# Shaping a minibinder against a GreAB transcription elongation factor

A glutamate sits on a strand of the target, in a surface that mixes acidic side chains with leucines and glycines. The target is transcription elongation factor GreAB from a Verrucomicrobiales bacterium, possibly a single domain of it, and the binder is a helical minibinder of 78 residues. All structures and changes in binding described here are computed predictions, not laboratory observations.

Target sequence: MDKQDIFQQVLTRLQDQCSTMLQAAQSSHDAATGSESKSEGKYDTRGLEASYLASAQAEQYENLKQAIHNLNGFIVSNGDEISHVQPGNIVEVESGGYIQHYFLLPSGGGVSLDYEGQDIVTVTPDTPVYQAILGCDKGDLVEEQDLLILDIL

Starting binder: SEEKEEILEELLKELKEVREEVKKLFDERKKSGVSSREILRQISLFKKVWRKAKEEFGDDVEEAEKEYEEFKEIFKNN

The two are predicted to dock like this:
Amino acid sequence: MDKQDIFQQVLTRLQDQCSTMLQAAQSSHDAATGSESKSEGKYDTRGLEASYLASAQAEQYENLKQAIHNLNGFIVSNGDEISHVQPGNIVEVESGGYIQHYFLLPSGGGVSLDYEGQDIVTVTPDTPVYQAILGCDKGDLVEEQDLLILDIL
Amino acid sequence: SEEKEEILEELLKELKEVREEVKKLFDERKKSGVSSREILRQISLFKKVWRKAKEEFGDDVEEAEKEYEEFKEIFKNN
């Protein structure tokens, strides 16, 4: 499992989402400021609704940009002597009879990948699973999450 | 009680048997790529029996704790 390659795929996914958010925000802004159908009606809310949507999408766009910025400064190493779960690790677990991989990152949570037939999902410090597995050793049973730590990469 | 002692002995025997099977399958996986489905089934079974032992007898069962510590060693010696 190549952690650097996986990390780059995470970044690419987030960058693609960021581009989509920018396009959506621009489209909503154009609808809110478009001149072709300015209503004379006192209570026409179509422009206002588009303006509200553009603002919400712009905020999501800015949050995603910040997440990507934070990840660009994060170092992912292929260390061989890992004794406990730390930020930047990919943690292989057994849960409910299945294998899952959690990629512990400072930002960009919720990205799901299929890497060489393995399910990988990114998690961040504000998520319960991240908090529950941080500092765990191989073979630890994390009962509240129904997880057994199989490996730390 | 005599009944509880018999239940505990059965649970401890099952923990040991499942742990030994997980170790065997894990060692075979390292050598030849044995199916991960069977190892996952045995891991799930260990978790079930371990939880039952804790529910029935609490944290005071030294033999069950020893089986859990030996189970964890399977994954540390990778």

At the start, the binder's second helix lays Leu40 and Ile43 against the target's strands. Its Lys47 forms salt bridges with target Glu94 and Asp146, and its Arg51 also pairs with Asp146. The third helix contributes Tyr68, Phe71, Lys72 and Phe75. Each trial makes replacements in the binder and is compared with the parent sequence, meaning the best design so far.

## Trial 1

Q: What does Lys76Asn, in the third helix, do?

A: Predicted affinity stays about the same, and the parent sequence is kept. The lysine only grazes target Asp137 and Lys138, and the asparagine still brushes Lys138, so there seems to be little to lose.

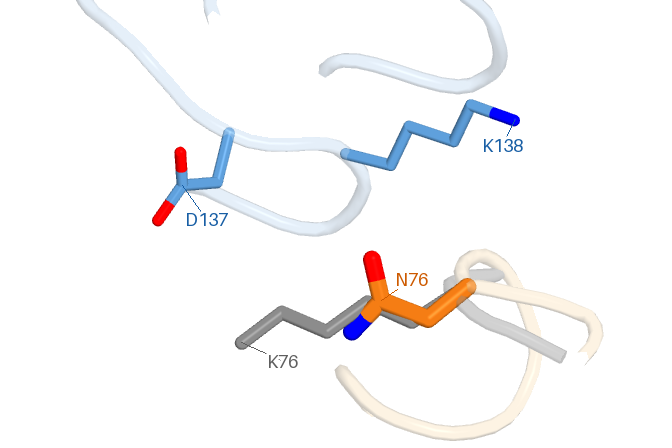
Lys76Asn beside target Asp137 and Lys138, with the old side chain gray, the new one orange and target residues blue. Dashes in these pictures mark polar contacts in a single prediction; only those that persist from model to model count as bonds in the text.

## Trial 2

Q: How does the binder fare with Leu40Trp and Phe75Gln together?

A: It ranks far worse, and both replacements are dropped. Leu40 rests on target Glu94, Gly97, Tyr98 and Ile99, while Phe75 covers target Lys138, Gly139, Leu148 and Leu150. The variant cannot be placed reliably on the target. Tryptophan may be too bulky, or polar glutamine may suit the leucines poorly, but their effects cannot be separated.

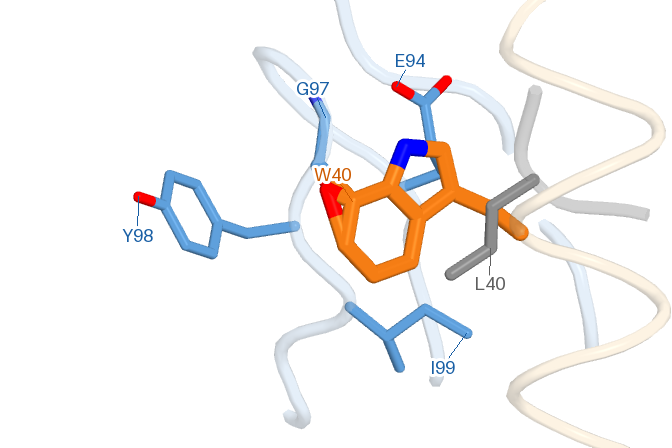
Leu40Trp with target Glu94, Gly97, Tyr98 and Ile99.

## Trial 3

Q: What follows from Phe75Val alone?

A: Predicted affinity increases, and Val75 enters the parent sequence. Valine keeps the contacts with target Gly139 and Leu148 but gives up Lys138 and Leu150. Elsewhere, binder Lys47 now meets target Leu148, binder Trp50 hydrogen-bonds to target Glu143, and binder Lys76 leans on target Lys138. A smaller hydrophobic side chain may let both helices settle more snugly.

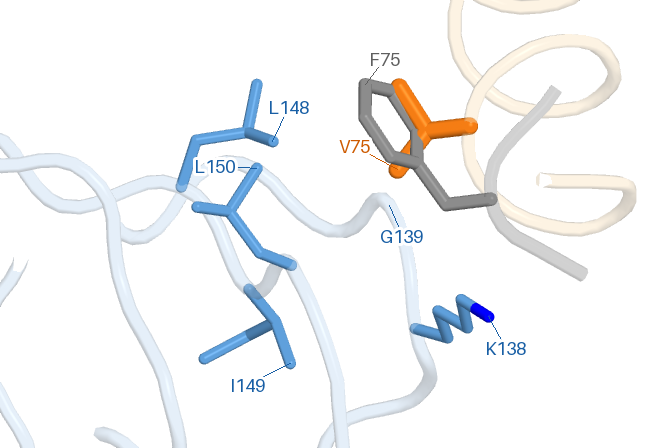
Phe75Val among target Lys138, Gly139, Leu148, Ile149 and Leu150.

## Trial 4

Q: What is the effect of Lys54Pro, in the second helix?

A: The variant is predicted to bind far more weakly and is set aside. Lysine only skims target Glu143, and proline makes no lasting contact, although binder Val75 gains target Leu150. These small shifts hardly explain the result. More likely, proline disturbs the helix because it cannot donate a backbone hydrogen bond.

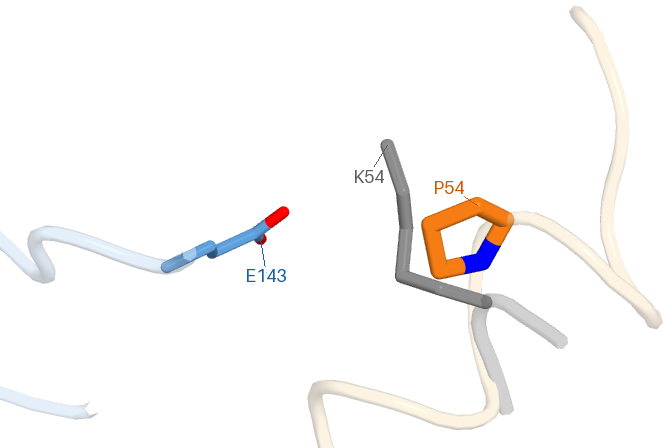
Lys54Pro near target Glu143.

## Trial 5

Q: How does Lys47Val affect the complex?

A: It is predicted to destabilize the complex greatly, so Lys47 stays. Lysine pairs with target Glu94 and Asp146, hydrogen-bonds to the Asp146 backbone and lies along Leu141 and Leu148. Short, uncharged valine retains only Leu141. Binder Ile43 and Val75 also lose target Leu148, and binder Trp50 loses its bond to Glu143, which suggests that the lysine anchors the wider interface.

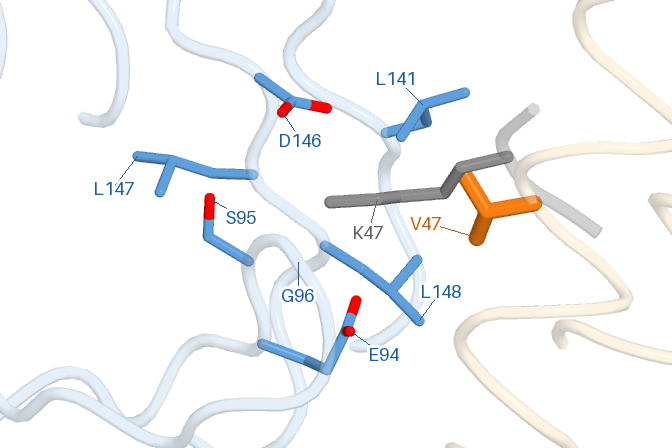
Lys47Val with target Glu94, Leu141, Asp146 and Leu148.

## Trial 6

Q: What about Lys47Arg?

A: Predicted affinity decreases sharply, and the parent sequence stands. Arginine keeps the salt bridges and the backbone hydrogen bond, and adds packing against target Asp146 and Leu147. The contacts do not explain the loss, though arginine's broad, flat tip may fit less well than lysine's compact amino group.

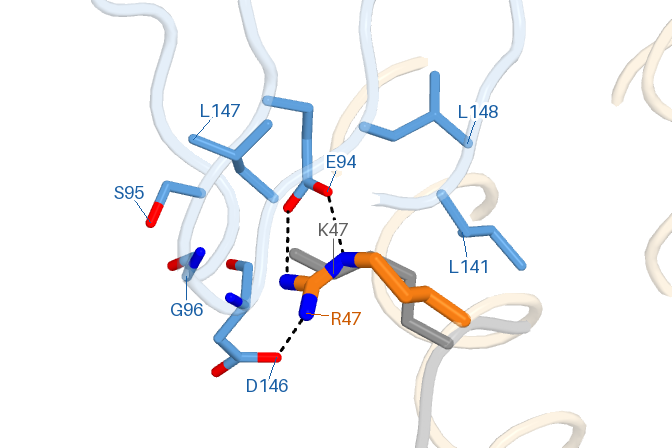
Lys47Arg with target Glu94, Leu141, Asp146, Leu147 and Leu148.

## Trial 7

Q: And what does Lys47His do at the same position?

A: By the model, this variant is far less likely to bind, and it is discarded. No dependable arrangement of the complex emerges, so its contacts are unknown. Histidine is shorter than lysine and mostly neutral, and probably cannot bridge target Glu94 and Asp146.

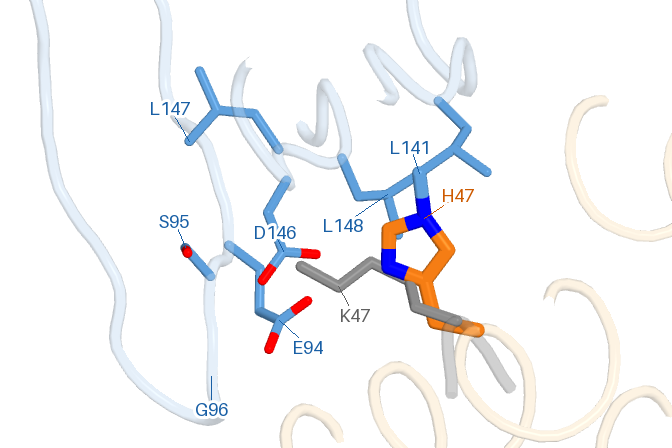
Lys47His with target Glu94, Leu141, Asp146 and Leu148.

## Trial 8

Q: What happens with Phe71Ile, in the third helix?

A: The design ranks about level with the parent sequence, which keeps Phe71. The ring touches target Leu148, whereas isoleucine finds no steady partner. Binder Val75 picks up target Lys138 and Leu150 while binder Lys47 loses Leu148, so gains may offset losses.

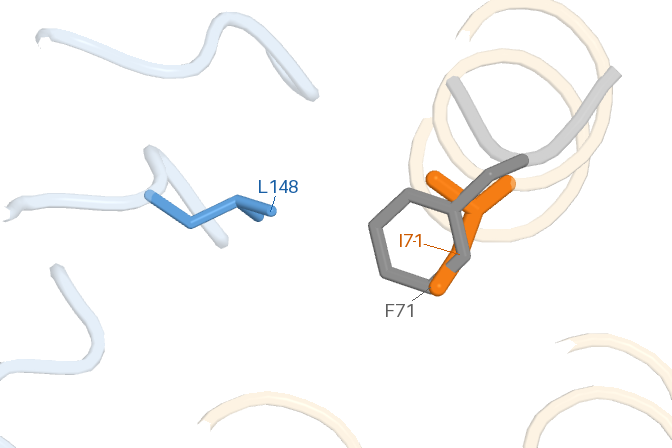
Phe71Ile beside target Leu148.

## Trial 9

Q: What comes of combining Leu40Met with Glu62Pro?

A: The variant is predicted to bind more tightly, and both replacements join the parent sequence. Methionine keeps leucine's contacts with target Glu94, Tyr98 and Ile99 and adds Gly97 and Leu150. Binder Val75 also reaches Leu150. Binder position 62 has no lasting target contact with either side chain. Flexible methionine plausibly fills the patch better, but an indirect effect of the proline cannot be excluded.

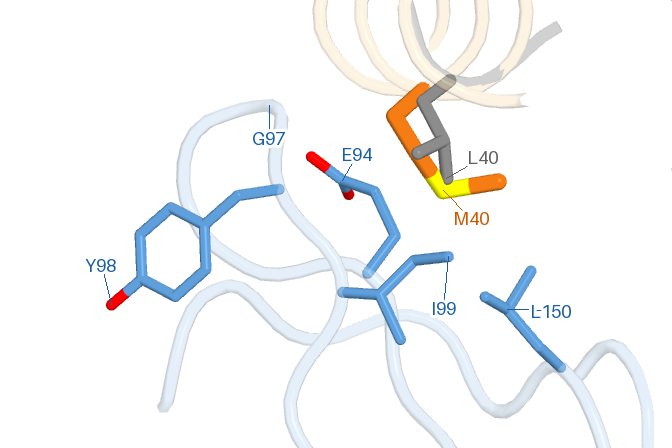
Leu40Met with target Glu94, Gly97, Tyr98, Ile99 and Leu150.

## Trial 10

Q: How does Ser44His, in the second helix, compare?

A: Predicted affinity is essentially unchanged, and Ser44 remains. Serine lightly touches target Glu94, Gly96 and Gly97, while histidine lies against the glycines. Covering this loop brings no evident benefit.

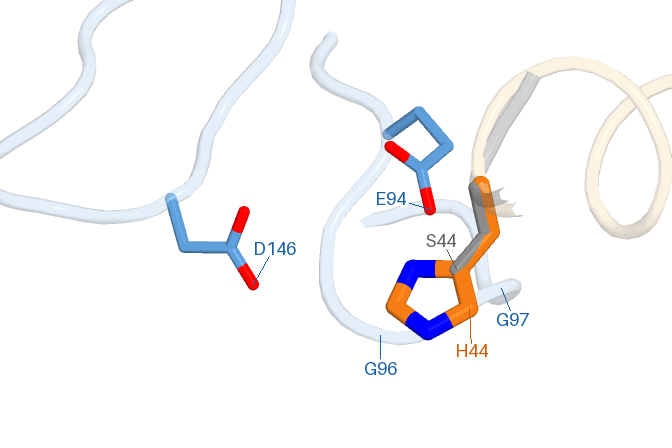
Ser44His near target Glu94, Gly96, Gly97 and Asp146.

## Trial 11

Q: What does Lys72Glu do in the third helix?

A: Predicted affinity decreases steeply, and the replacement is rejected. Lysine rests on target Gly139 and forms a salt bridge with Asp140, whereas the variant has no trustworthy placement. Reversing the charge probably turns attraction to Asp140 into repulsion.

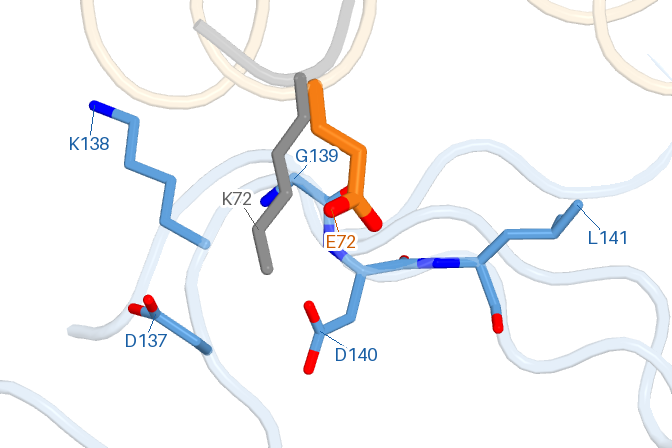
Lys72Glu, overlaid on the parent's pose, with target Lys138, Gly139, Asp140 and Leu141.

## Trial 12

Q: How does the design respond to Arg51Phe, in the second helix?

A: It ranks about the same, so Arg51 is retained. The salt bridge to target Asp146 gives way to ring packing against Leu141 and Glu143. Binder Met40, Val75 and Lys76 lose target Tyr98, Leu150 and Lys138, respectively. The new packing appears to make up for what is lost.

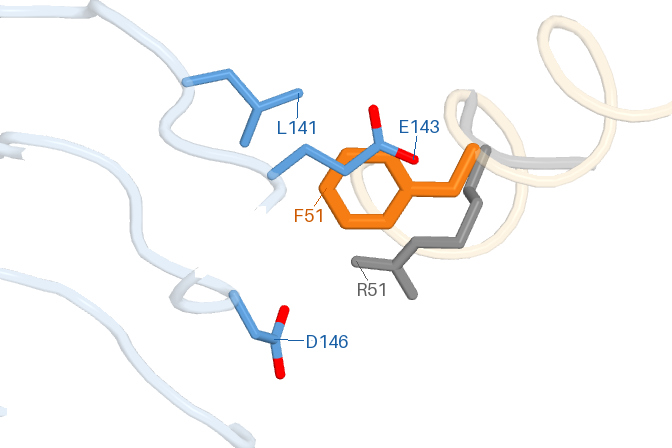
Arg51Phe with target Leu141, Glu143 and Asp146.

## Trial 13

Q: What is the result of Ser44Tyr?

A: The binder is predicted to bind more weakly, and serine stays. Tyrosine presses on target Gly96 and Gly97, which serine only brushes. Histidine makes the same contacts without a penalty, so contacts alone do not account for this. The longer tyrosine may crowd the loop.

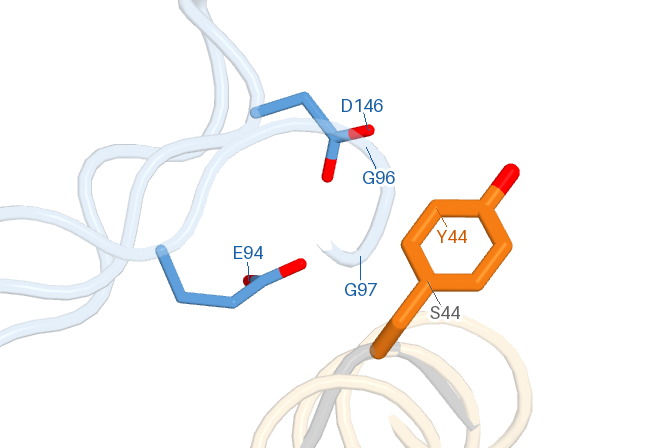
Ser44Tyr near target Glu94, Gly96, Gly97 and Asp146.

## Trial 14

Q: What do Met40Ile and Ser44His do together?

A: Predicted affinity holds roughly steady, and neither is carried forward. Isoleucine keeps target Gly97, Tyr98, Ile99 and Leu150 but loses Glu94. Histidine now lies against target Glu94 and the loop glycines, and hydrogen-bonds to Glu94 and the Gly97 backbone. Binder Val75 loses target Leu150. The new bonds may merely repay the lost packing and the cost of shedding water.

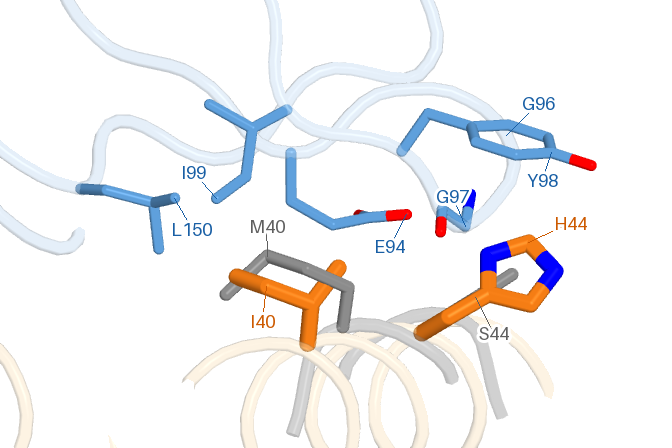
Met40Ile and Ser44His with target Glu94, Gly96, Gly97, Tyr98, Ile99 and Leu150.

## Trial 15

Q: Where does Lys52Leu, in the second helix, leave the design?

A: It is about as likely to bind as before, by the model, and the parent sequence is kept. Neither side chain stays in contact with the target, which probably explains the tolerance.

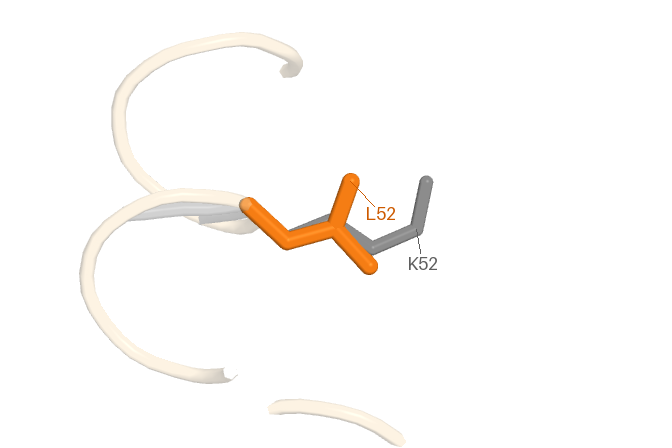
Lys52Leu, with no target residue near enough to draw.

## Trial 16

Q: How do Met40Phe and Val75Met fare as a pair?

A: They are predicted to destabilize the complex severely, and neither is adopted. In the parent sequence, Met40 and Val75 both reach target Leu150, but the variant yields no reliable bound structure. A rigid ring at 40 or a longer chain at 75 could hold the helices away from the target, and this trial cannot tell which matters.

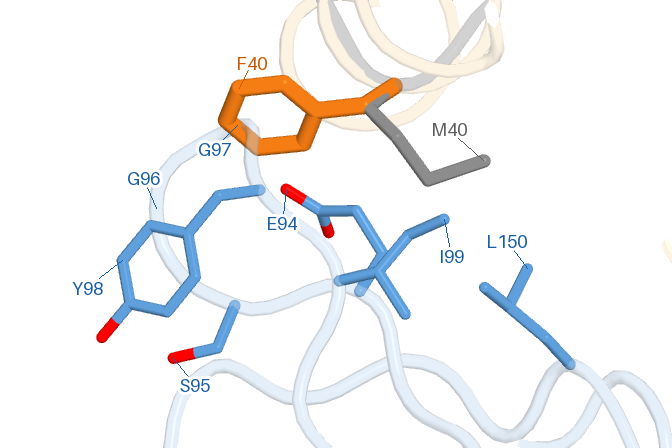
Met40Phe, overlaid on the parent's pose, with target Glu94, Gly97, Tyr98, Ile99 and Leu150.

## The final design

The best design overall comes from trial 9 and carries Leu40Met, Glu62Pro and Phe75Val. It ranks better than the starting binder, and its interface is predicted with confidence.

Final sequence: SEEKEEILEELLKELKEVREEVKKLFDERKKSGVSSREIMRQISLFKKVWRKAKEEFGDDVPEAEKEYEEFKEIVKNN

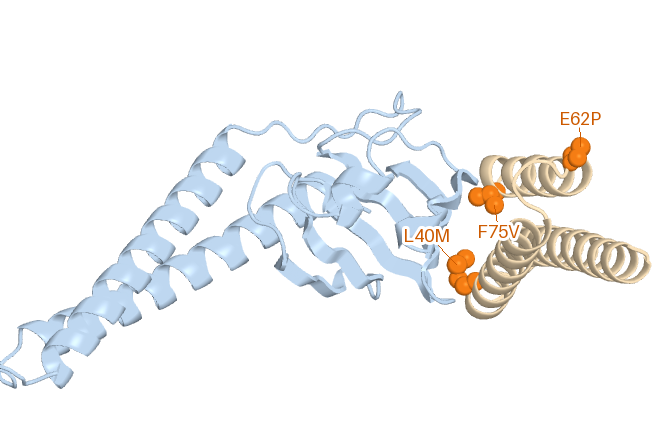
The whole final complex, with the target pale blue, the binder pale orange and side chains that differ from the start as orange spheres.

## What this target wants from a binder

The predictions favor well-placed lysines facing the target's acidic residues. Binder Lys47 bridges target Glu94 and Asp146, and valine, histidine and even arginine all rank far worse there. Binder Lys72 pairs with target Asp140, and an acidic replacement is strongly disfavored. Binder position 51 is more forgiving, accepting arginine or phenylalanine.

Around these charges, the predictions favor hydrophobic side chains of moderate size. At binder position 40, facing target Tyr98, Ile99 and Leu150, methionine is in the best design, and leucine and isoleucine are also accommodated. At position 75, over target Gly139 and Leu148, valine is preferred to phenylalanine. Aromatic rings at 40 and glutamine or methionine at 75 deserve caution, although they appear only in paired replacements.

Binder Ile43 and Phe71 cover target Leu148, though isoleucine can stand in at 71. Binder Trp50 and Tyr68 rest on target Leu141, and Tyr68 hydrogen-bonds to the backbone of target Gly139 and Leu141. Positions 43, 50 and 68 are never varied, so their needs remain untested.

The replacements tried at binder positions 52 and 76 make little predicted difference. The predictions argue against tyrosine at 44 and proline at 54, although proline is accommodated at 62.